# Changing a helical minibinder against a Staphylococcus hyicus SAP domain-containing protein

The binder covers a mostly helical surface of this target, where nonpolar side chains lie among histidines and charged residues. All structures and binding outcomes here are computed, and none has been tested experimentally.

Target: MTEEINHELNAYDILILHMNNKREVGKEITNHHVLIENQINVKRHIDKLIEDDYLFITSNLEITLHYLKVPELKEILRKHKLKLGGNKPELIERIINNIGENSIEAPKVYLSTPKGDR

Starting binder: PPPRRRRRRRRRRRLRRRARRLRRRVLAALEREANSNSNPPPAPSPNRRDFFRKFIEDFLDIQMEELEEREEDDDDDAEEEEEEAEEEEEED

Predicted complex (target, then binder):
Amino acid sequence: MTEEINHELNAYDILILHMNNKREVGKEITNHHVLIENQINVKRHIDKLIEDDYLFITSNLEITLHYLKVPELKEILRKHKLKLGGNKPELIERIINNIGENSIEAPKVYLSTPKGDR
Amino acid sequence: PPPRRRRRRRRRRRLRRRARRLRRRVLAALEREANSNSNPPPAPSPNRRDFFRKFIEDFLDIQMEELEEREEDDDDDAEEEEEEAEEEEEED
């Protein structure tokens, strides 16, 4: 019984890790013909990568709000009666400082861990 | 304008470099699997290595397309920033 597999990624795990790092949850790359032809279950590989601490999902608004476009950030601000001026970093900071996290619908994002980055 | 063009070239070089690094890591993983197999030893065929090589090339193409779209969004964000200034006047 060989149990060292938990610390080594196979070739598909490595690919799926790199393909989905810094990508929104829900926008995973699953439609590539090589994945389909080889019947690769991308979601199962992602789940394994998360379980083994190679990948994680973040809801940290300082990270995830950057995945929204400027019009989407402005709509959040407009809903909460806040000013709309400024560049993208200023819009994000205003949202974080003035709106409760529970009132914001931002995407969740996959990030590789230090273990996954090596 | 040269700065935009130079930045785009740098970003593309970075992606290509990352793809070569990814290729090396994947090939090393395939080699480890072939050497540590459990029953009966399934040596990785040249076809399997070619599969992963083509896969990485296709992934690089996807990343290049996504980078181009993102760079277009950066231009749109600048234009929308001007529109936001006009809308801000309504908050009075």

Each trial changes the current lead, initially the starting binder, and is compared with it. Changed residues belong to the binder, and their contact partners to the target.

## Asp58→Tyr + Glu66→Asp + Glu81→Leu

Is predicted binding increased, decreased or unchanged?

Greatly decreased. In the second helix, Tyr58 rests against target Ile29 and His32 but loses aspartate's hydrogen bond to His32. Asp66 keeps the Arg23 salt bridge, and position 81 remains unengaged. The binder shifts, possibly to accommodate the ring.

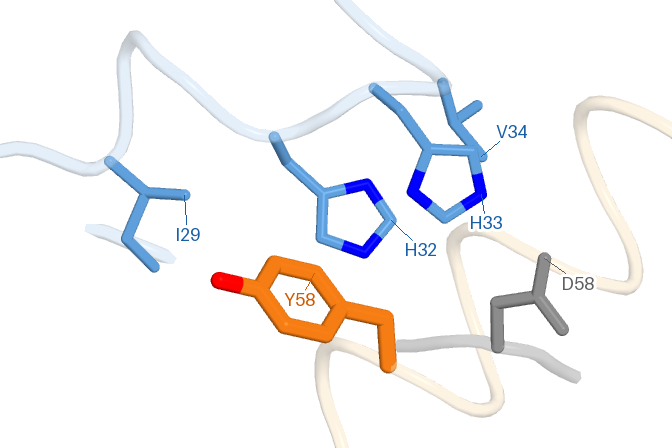
Asp58→Tyr near target Ile29 and His32, with the old side chain gray, the new orange and target residues blue. Only one of the repeated predictions is pictured each time, with dashes for its possible hydrogen bonds; the discussion ignores those that don't recur across predictions.

## Ala29→Tyr + Arg48→Asn + Glu88→Asp

Do these changes hurt predicted binding?

Yes, severely, and no reliable binding arrangement emerges. Ala29, in the first helix, sits against target Ala11, where tyrosine may not fit. In the lead, Arg48 only grazes Tyr12 and Glu88 has no lasting partner.

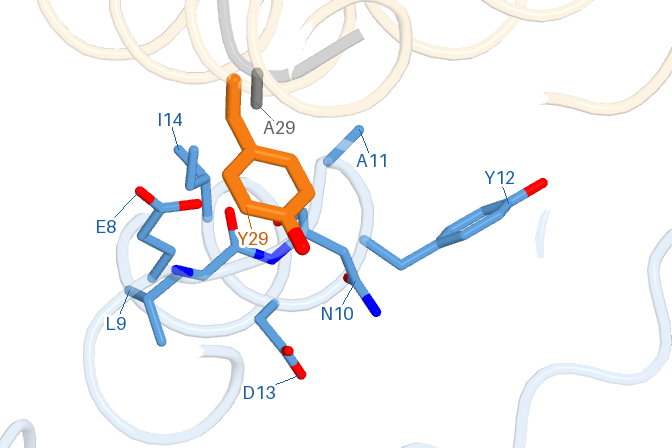
Ala29→Tyr overlaid on the earlier pose, near target Asn10 and Ala11.

## Leu22→Phe + Val26→Arg + Phe52→Leu + Glu81→Gln

What does this set do to predicted binding?

It impairs binding badly, leaving the placement uncertain. Leu22, Val26 and Phe52 together cover target Ala11, Tyr12, Ile14, Leu15 and His18, while Glu81 is unengaged. Reshaping this largely nonpolar contact and adding a charge probably spoils the fit.

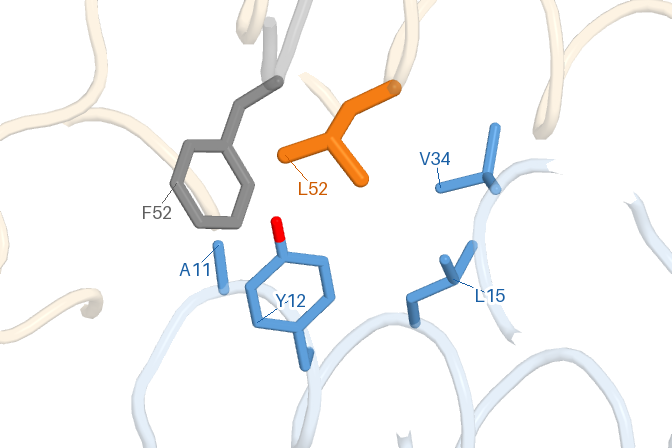
Phe52→Leu beside target Ala11, Tyr12 and Leu15.

## Phe59→Met

Is the effect on predicted affinity enhancing, neutral or detrimental?

Detrimental. Phe59 spans target His18, Met19 and Ile29. Methionine keeps Met19 and gains Leu15 but loses the others, suggesting that a flexible chain fills this space less well than the phenyl ring.

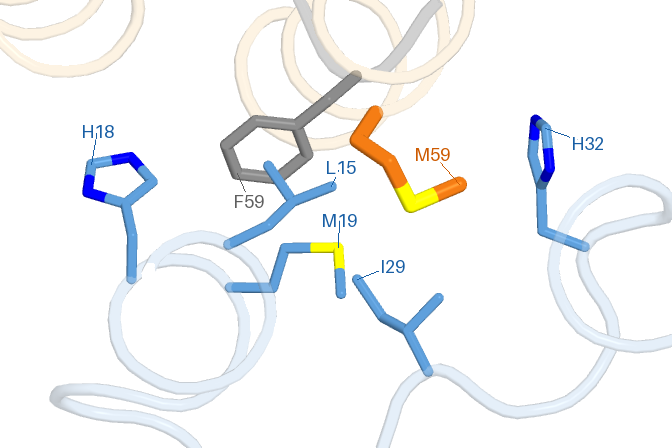
Phe59→Met among target Leu15, His18, Met19 and Ile29.

## Phe52→Leu + Glu80→Asp + Glu84→Gly + Glu88→Asp

Is this variant predicted to bind better?

No, much worse. Leu52 retains target Tyr12 but loses phenylalanine's reach to Ala11 and Leu15, and the binder shifts. The other positions make no lasting contact, so the missing ring is the likeliest cause, though glycine could also weaken the helix.

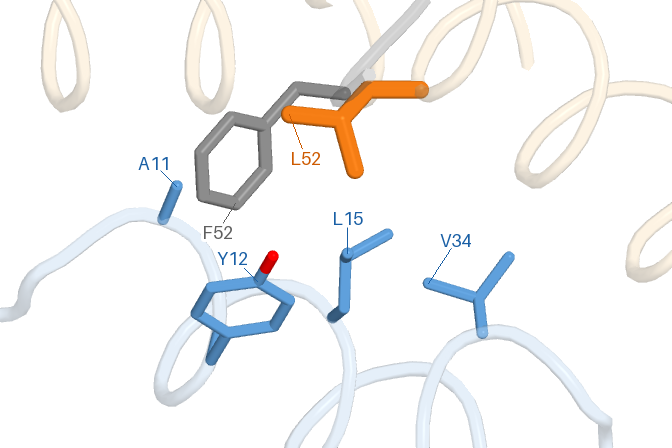
Phe52→Leu facing target Ala11, Tyr12 and Leu15.

## Glu33→Asp

Does predicted binding rise, fall or stay unchanged?

It falls. Glu33, in the first helix, hydrogen-bonds to the backbone of target Ala11. Aspartate, one carbon shorter, merely brushes Asn10 and Ala11. The charge is the same, so reach appears to matter.

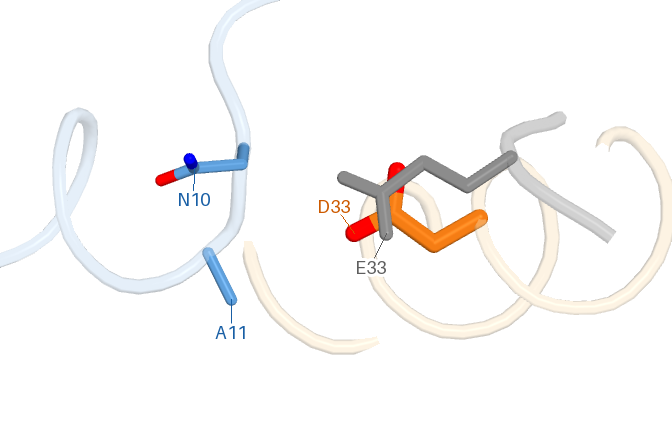
Glu33→Asp near target Asn10 and Ala11.

## Leu22→Met + Phe59→Tyr + Glu84→Asp

Does this combination hurt predicted binding?

No, it is essentially unchanged, and the lead stays. As the binder shifts, Met22 trades target Ile14 for Leu15. Tyr59 loses His18 but keeps Met19 and Ile29 and hydrogen-bonds to the Met19 backbone, so gains may offset losses. Position 84 remains unengaged.

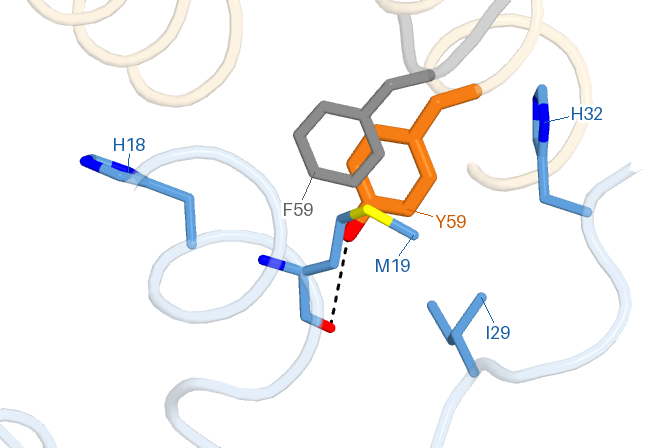
Phe59→Tyr among target His18, Met19 and Ile29.

## Arg48→Leu + Asp58→Asn + Glu81→Asn

What happens to predicted binding here?

It is strongly impaired. Leu48 loses a faint contact with target Tyr12, and neutral Asn58 loses His32 altogether. Asn81 meets Lys74 in the shifted pose, apparently without compensating. Suspicion again falls on replacing Asp58, though that change is not isolated.

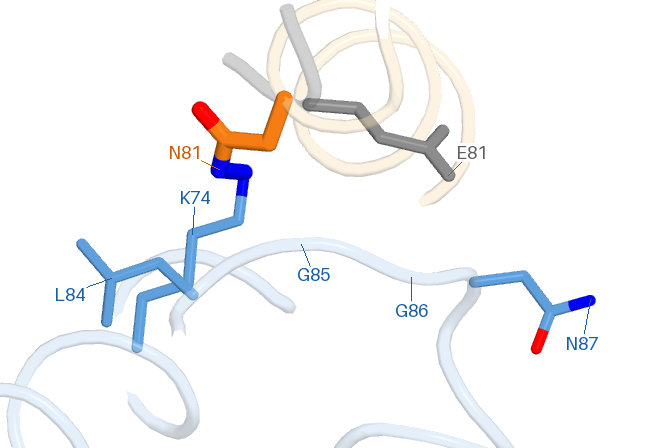
Glu81→Asn near target Lys74.

## Phe55→Val

Is this change predicted to be enhancing, neutral or detrimental?

Enhancing, and it enters the current lead. Phe55 contacts target Leu15, Met19, His32, Val34 and Leu35, whereas valine keeps only Leu15 and Val34. Lost contacts do not explain a gain, but a compact nonpolar side chain may seat the second helix more comfortably.

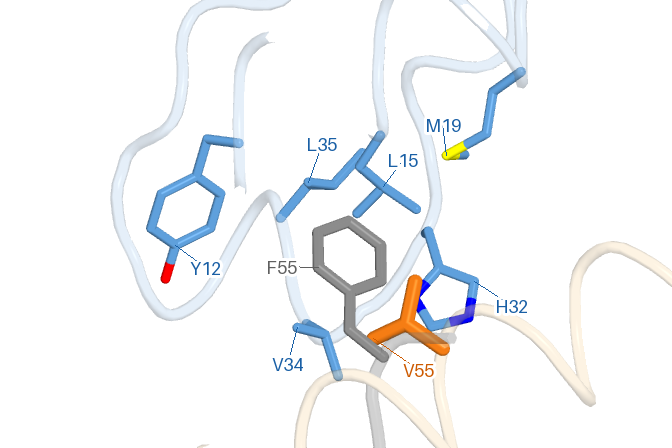
Phe55→Val beside target Leu15, Met19 and Val34.

## Arg16→Phe + Asp73→Ile + Asp77→Ala

Do these changes make predicted binding better?

Yes, it goes up, and all three are carried forward. Ile73 gives up a hydrogen bond to the target's Val70 backbone but keeps Lys69 and gains Pro71. Ala77 adds Pro71 to its Val70 contact. Binder Asp74 now bonds to that backbone and forms a salt bridge with Lys88. Position 16 stays unengaged. The gain plausibly comes from this rearranged patch.

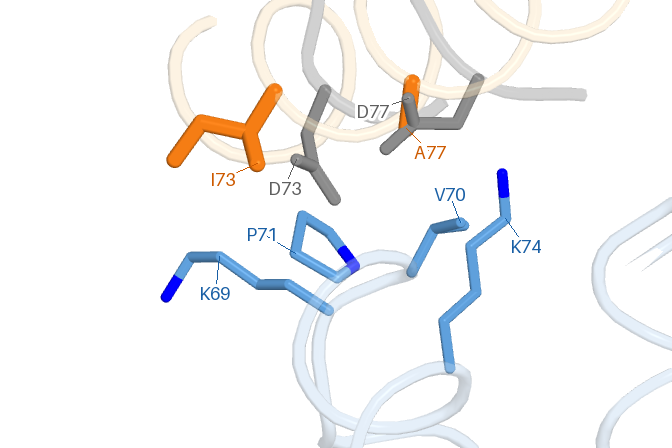
Asp73→Ile and Asp77→Ala near target Lys69, Val70 and Pro71.

## Leu30→Phe + Glu33→Phe + Asp58→Phe + Phe59→Tyr

Is modelled binding increased, decreased or unchanged?

Sharply decreased, with no dependable docking. Phenylalanine side chains cannot reproduce the hydrogen bonds from Glu33 to target Ala11 or from Asp58 to His32, and Phe30 may crowd Ala11. Tyr59, tolerated earlier, is a weaker suspect.

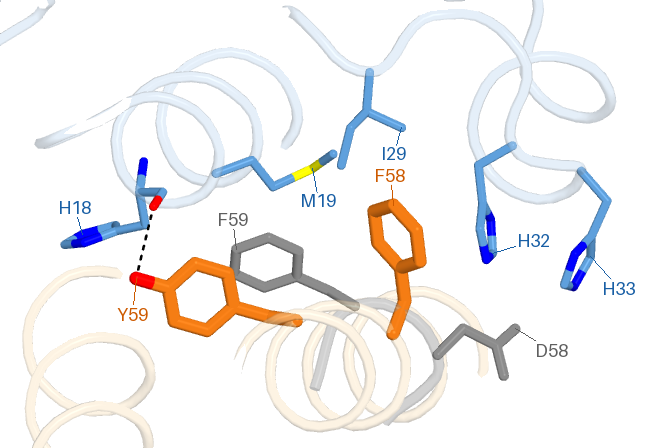
Asp58→Phe and Phe59→Tyr near target Met19, Ile29 and His32.

## Arg21→His + Ser38→Gly + Phe51→Ala + Lys54→Glu

Does this set hurt predicted binding?

No, it helps, and the variant becomes the current lead. Glu54 contacts target His32 and hydrogen-bonds to His33, where lysine had no partner. Ala51 keeps Val34 but sheds Tyr12 and Asn38. His21 loses a bond to the Asp117 backbone, and loop position 38 stays unengaged. Less bulk at 51 may help the helix settle, but no change can be credited alone.

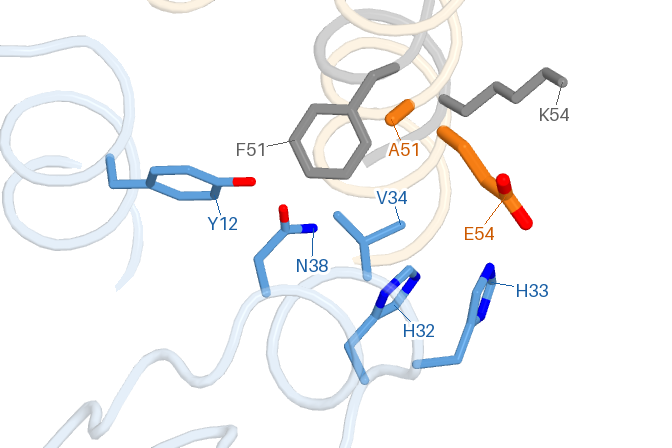
Phe51→Ala and Lys54→Glu near target His32, His33 and Val34.

## Leu22→Met + Phe59→Tyr + Glu66→Phe + Asp74→Asn

What do these changes do to predicted binding?

They impair it heavily. Phe66 and Asn74 forfeit salt bridges to target Arg23 and Lys88. Met22 retains only His18, while Tyr59 bonds to the His18 backbone but loses Arg23 and Ile29. Because Met22 and Tyr59 were tolerated in an earlier lead, the lost charges look more responsible.

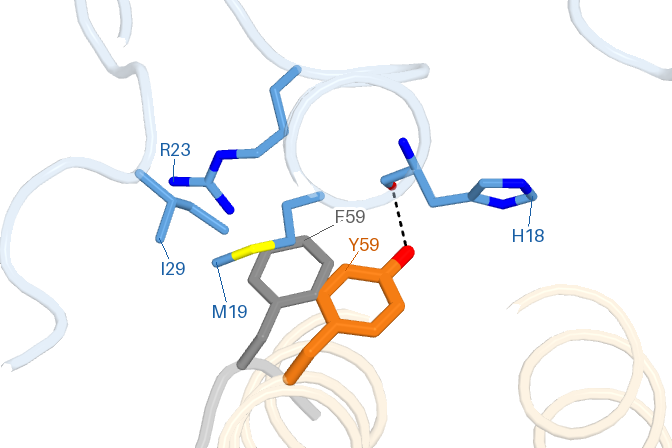
Phe59→Tyr among target His18, Met19, Arg23 and Ile29.

## Leu15→Ile + Arg18→Ala + Ile73→Asp

Is the effect on computed affinity enhancing, neutral or detrimental?

Neutral, so the lead stays. Asp73 loses target Pro71, pairs with Lys88 and takes over the Val70 backbone bond from binder Asp74, apparently an even exchange. Ala18 removes a positive charge near Lys22 without a net benefit, and position 15 remains unengaged.

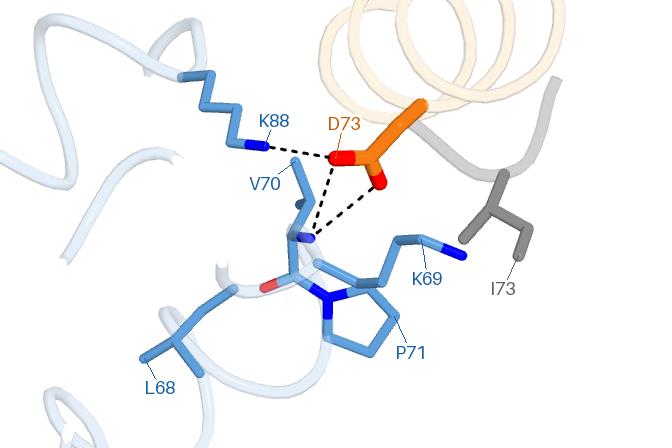
Ile73→Asp near target Val70, Pro71 and Lys88.

## Glu86→Asp

Is the binder now expected to bind better?

No, about the same, and the change is not kept. Neither acid makes lasting target contact from this spot late in the second helix, so shortening it probably disturbs little.

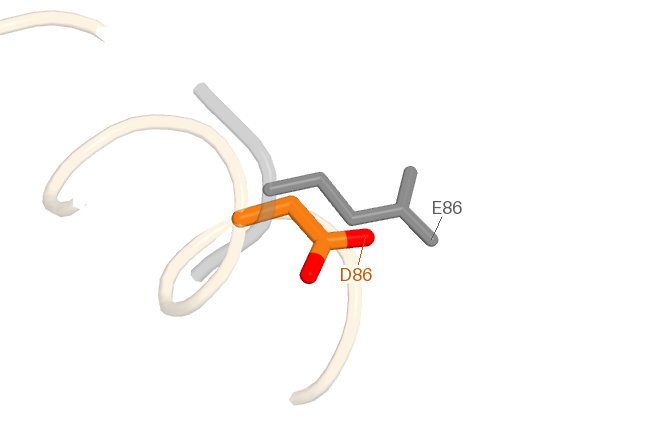
Glu86→Asp, with no target residue close enough to draw.

## Val26→Ile + Leu30→Val + Arg32→His + Val55→Met

Does predicted binding increase, decrease or stay unchanged?

It decreases greatly. Val30 slips back from target Ala11, and His32 on the binder loses arginine's contact with Glu8 and bond to the Leu9 backbone. Met55 trades Met19 for Leu35. Ile26 sits closer to Ile14 and Leu15, which seemingly cannot offset the loosened first helix.

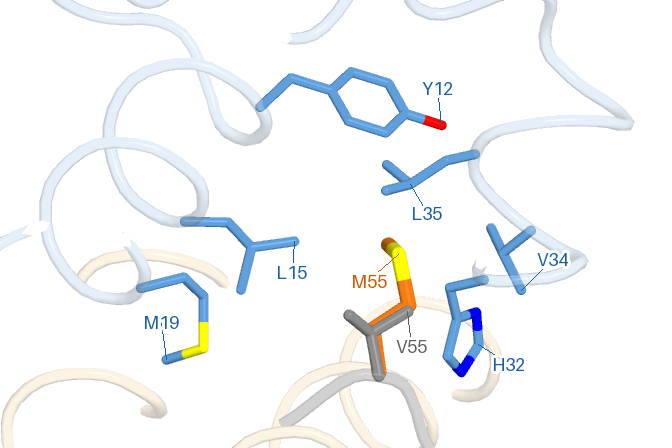
Val55→Met among target Leu15, Met19, Val34 and Leu35.

## Glu54→Ile + Phe59→Ile + Ile62→Asp

Is predicted binding hurt by this combination?

Yes, badly. Ile54 cannot hydrogen-bond to target His33, Ile59 retains only Met19, and charged Asp62 abandons nonpolar Ile29. Both 59 and 62 thus release Ile29, a plausible source of the loss. Binder Glu33 also loses its backbone partner.

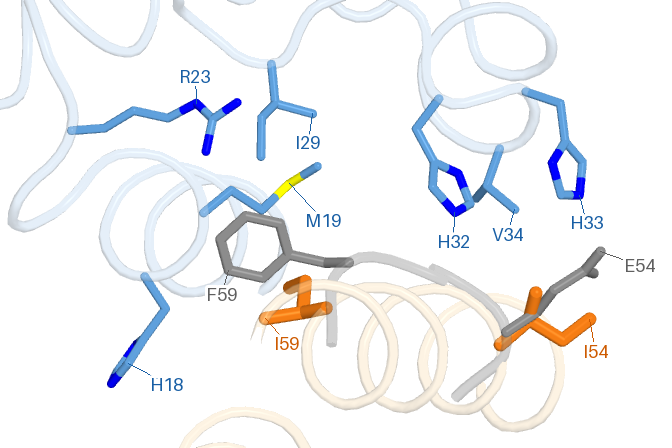
Glu54→Ile and Phe59→Ile near target Met19, Ile29 and His33.

## Glu54→Thr

What does this change do to predicted binding?

It leaves binding about the same, so Glu54 stays. Threonine only skims target His32 and His33 and loses the hydrogen bond. That bond therefore seems dispensable, and is unlikely to explain the earlier gain by itself.

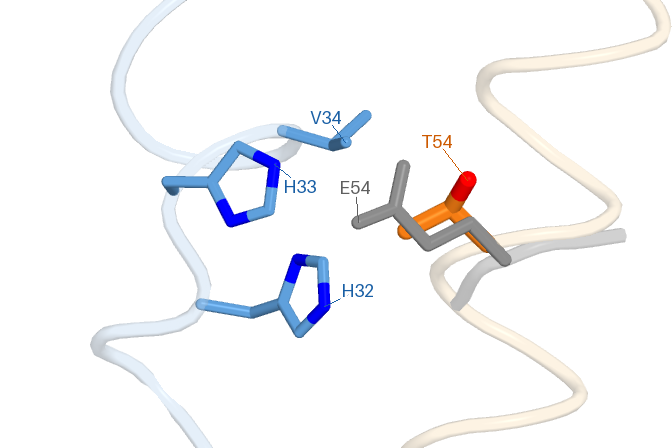
Glu54→Thr beside target His32 and His33.

## Arg18→Gln + Glu33→Asp + Val55→Ala + Phe59→Trp

Is the predicted effect on affinity enhancing, neutral or detrimental?

Detrimental. Asp33 again loses the bond to target Ala11. Ala55 keeps only Leu15 and Trp59 only Met19, suggesting too little bulk at one position and the wrong shape at the other. Gln18 removes the like charge beside Lys22 without rescuing the variant.

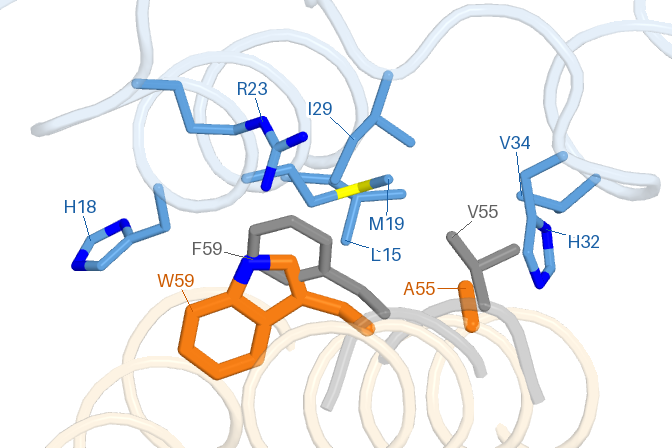
Val55→Ala and Phe59→Trp near target Leu15, Met19 and Ile29.

## The resulting design

The best design carries Arg16→Phe + Arg21→His + Ser38→Gly + Phe51→Ala + Lys54→Glu + Phe55→Val + Asp73→Ile + Asp77→Ala. It is predicted to bind far better than the start, with a confidently modelled interface.

Final binder: PPPRRRRRRRRRRRLFRRARHLRRRVLAALEREANSNGNPPPAPSPNRRDAFREVIEDFLDIQMEELEEREEIDDDAAEEEEEEAEEEEEED

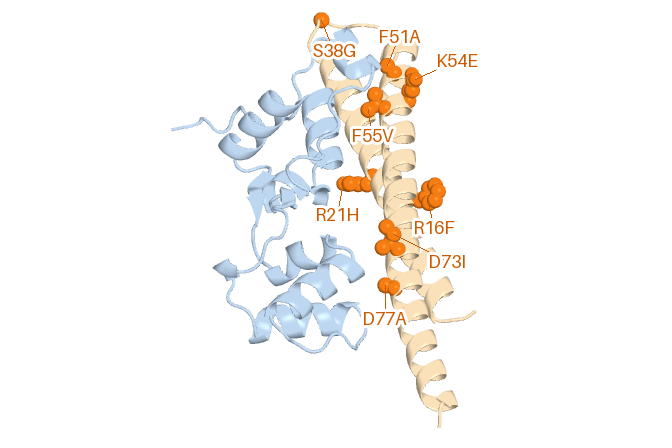
The final complex, with the target pale blue, the binder pale orange and changed side chains as orange spheres.

## What this target wants

The predictions favor closely fitted nonpolar side chains over target Ala11, Leu15, Met19 and Ile29: binder Leu22, Ala29, Leu30, Phe52, Val55, Phe59 and Ile62. Single changes support valine over phenylalanine at 55, phenylalanine over methionine at 59, and glutamate over aspartate at 33, where it reaches the Ala11 backbone.

Grouped changes suggest, less firmly, keeping binder Asp58 at target His32, Arg32 at the Leu9 backbone, and acids at 66 and 74 facing Arg23 and Lys88. Alanine appears to suit 51 and 77, while 54 and 73 allow some variety. The predictions discourage new rings beside Ala11, charges in the nonpolar contacts, and shortened side chains that lose their partners.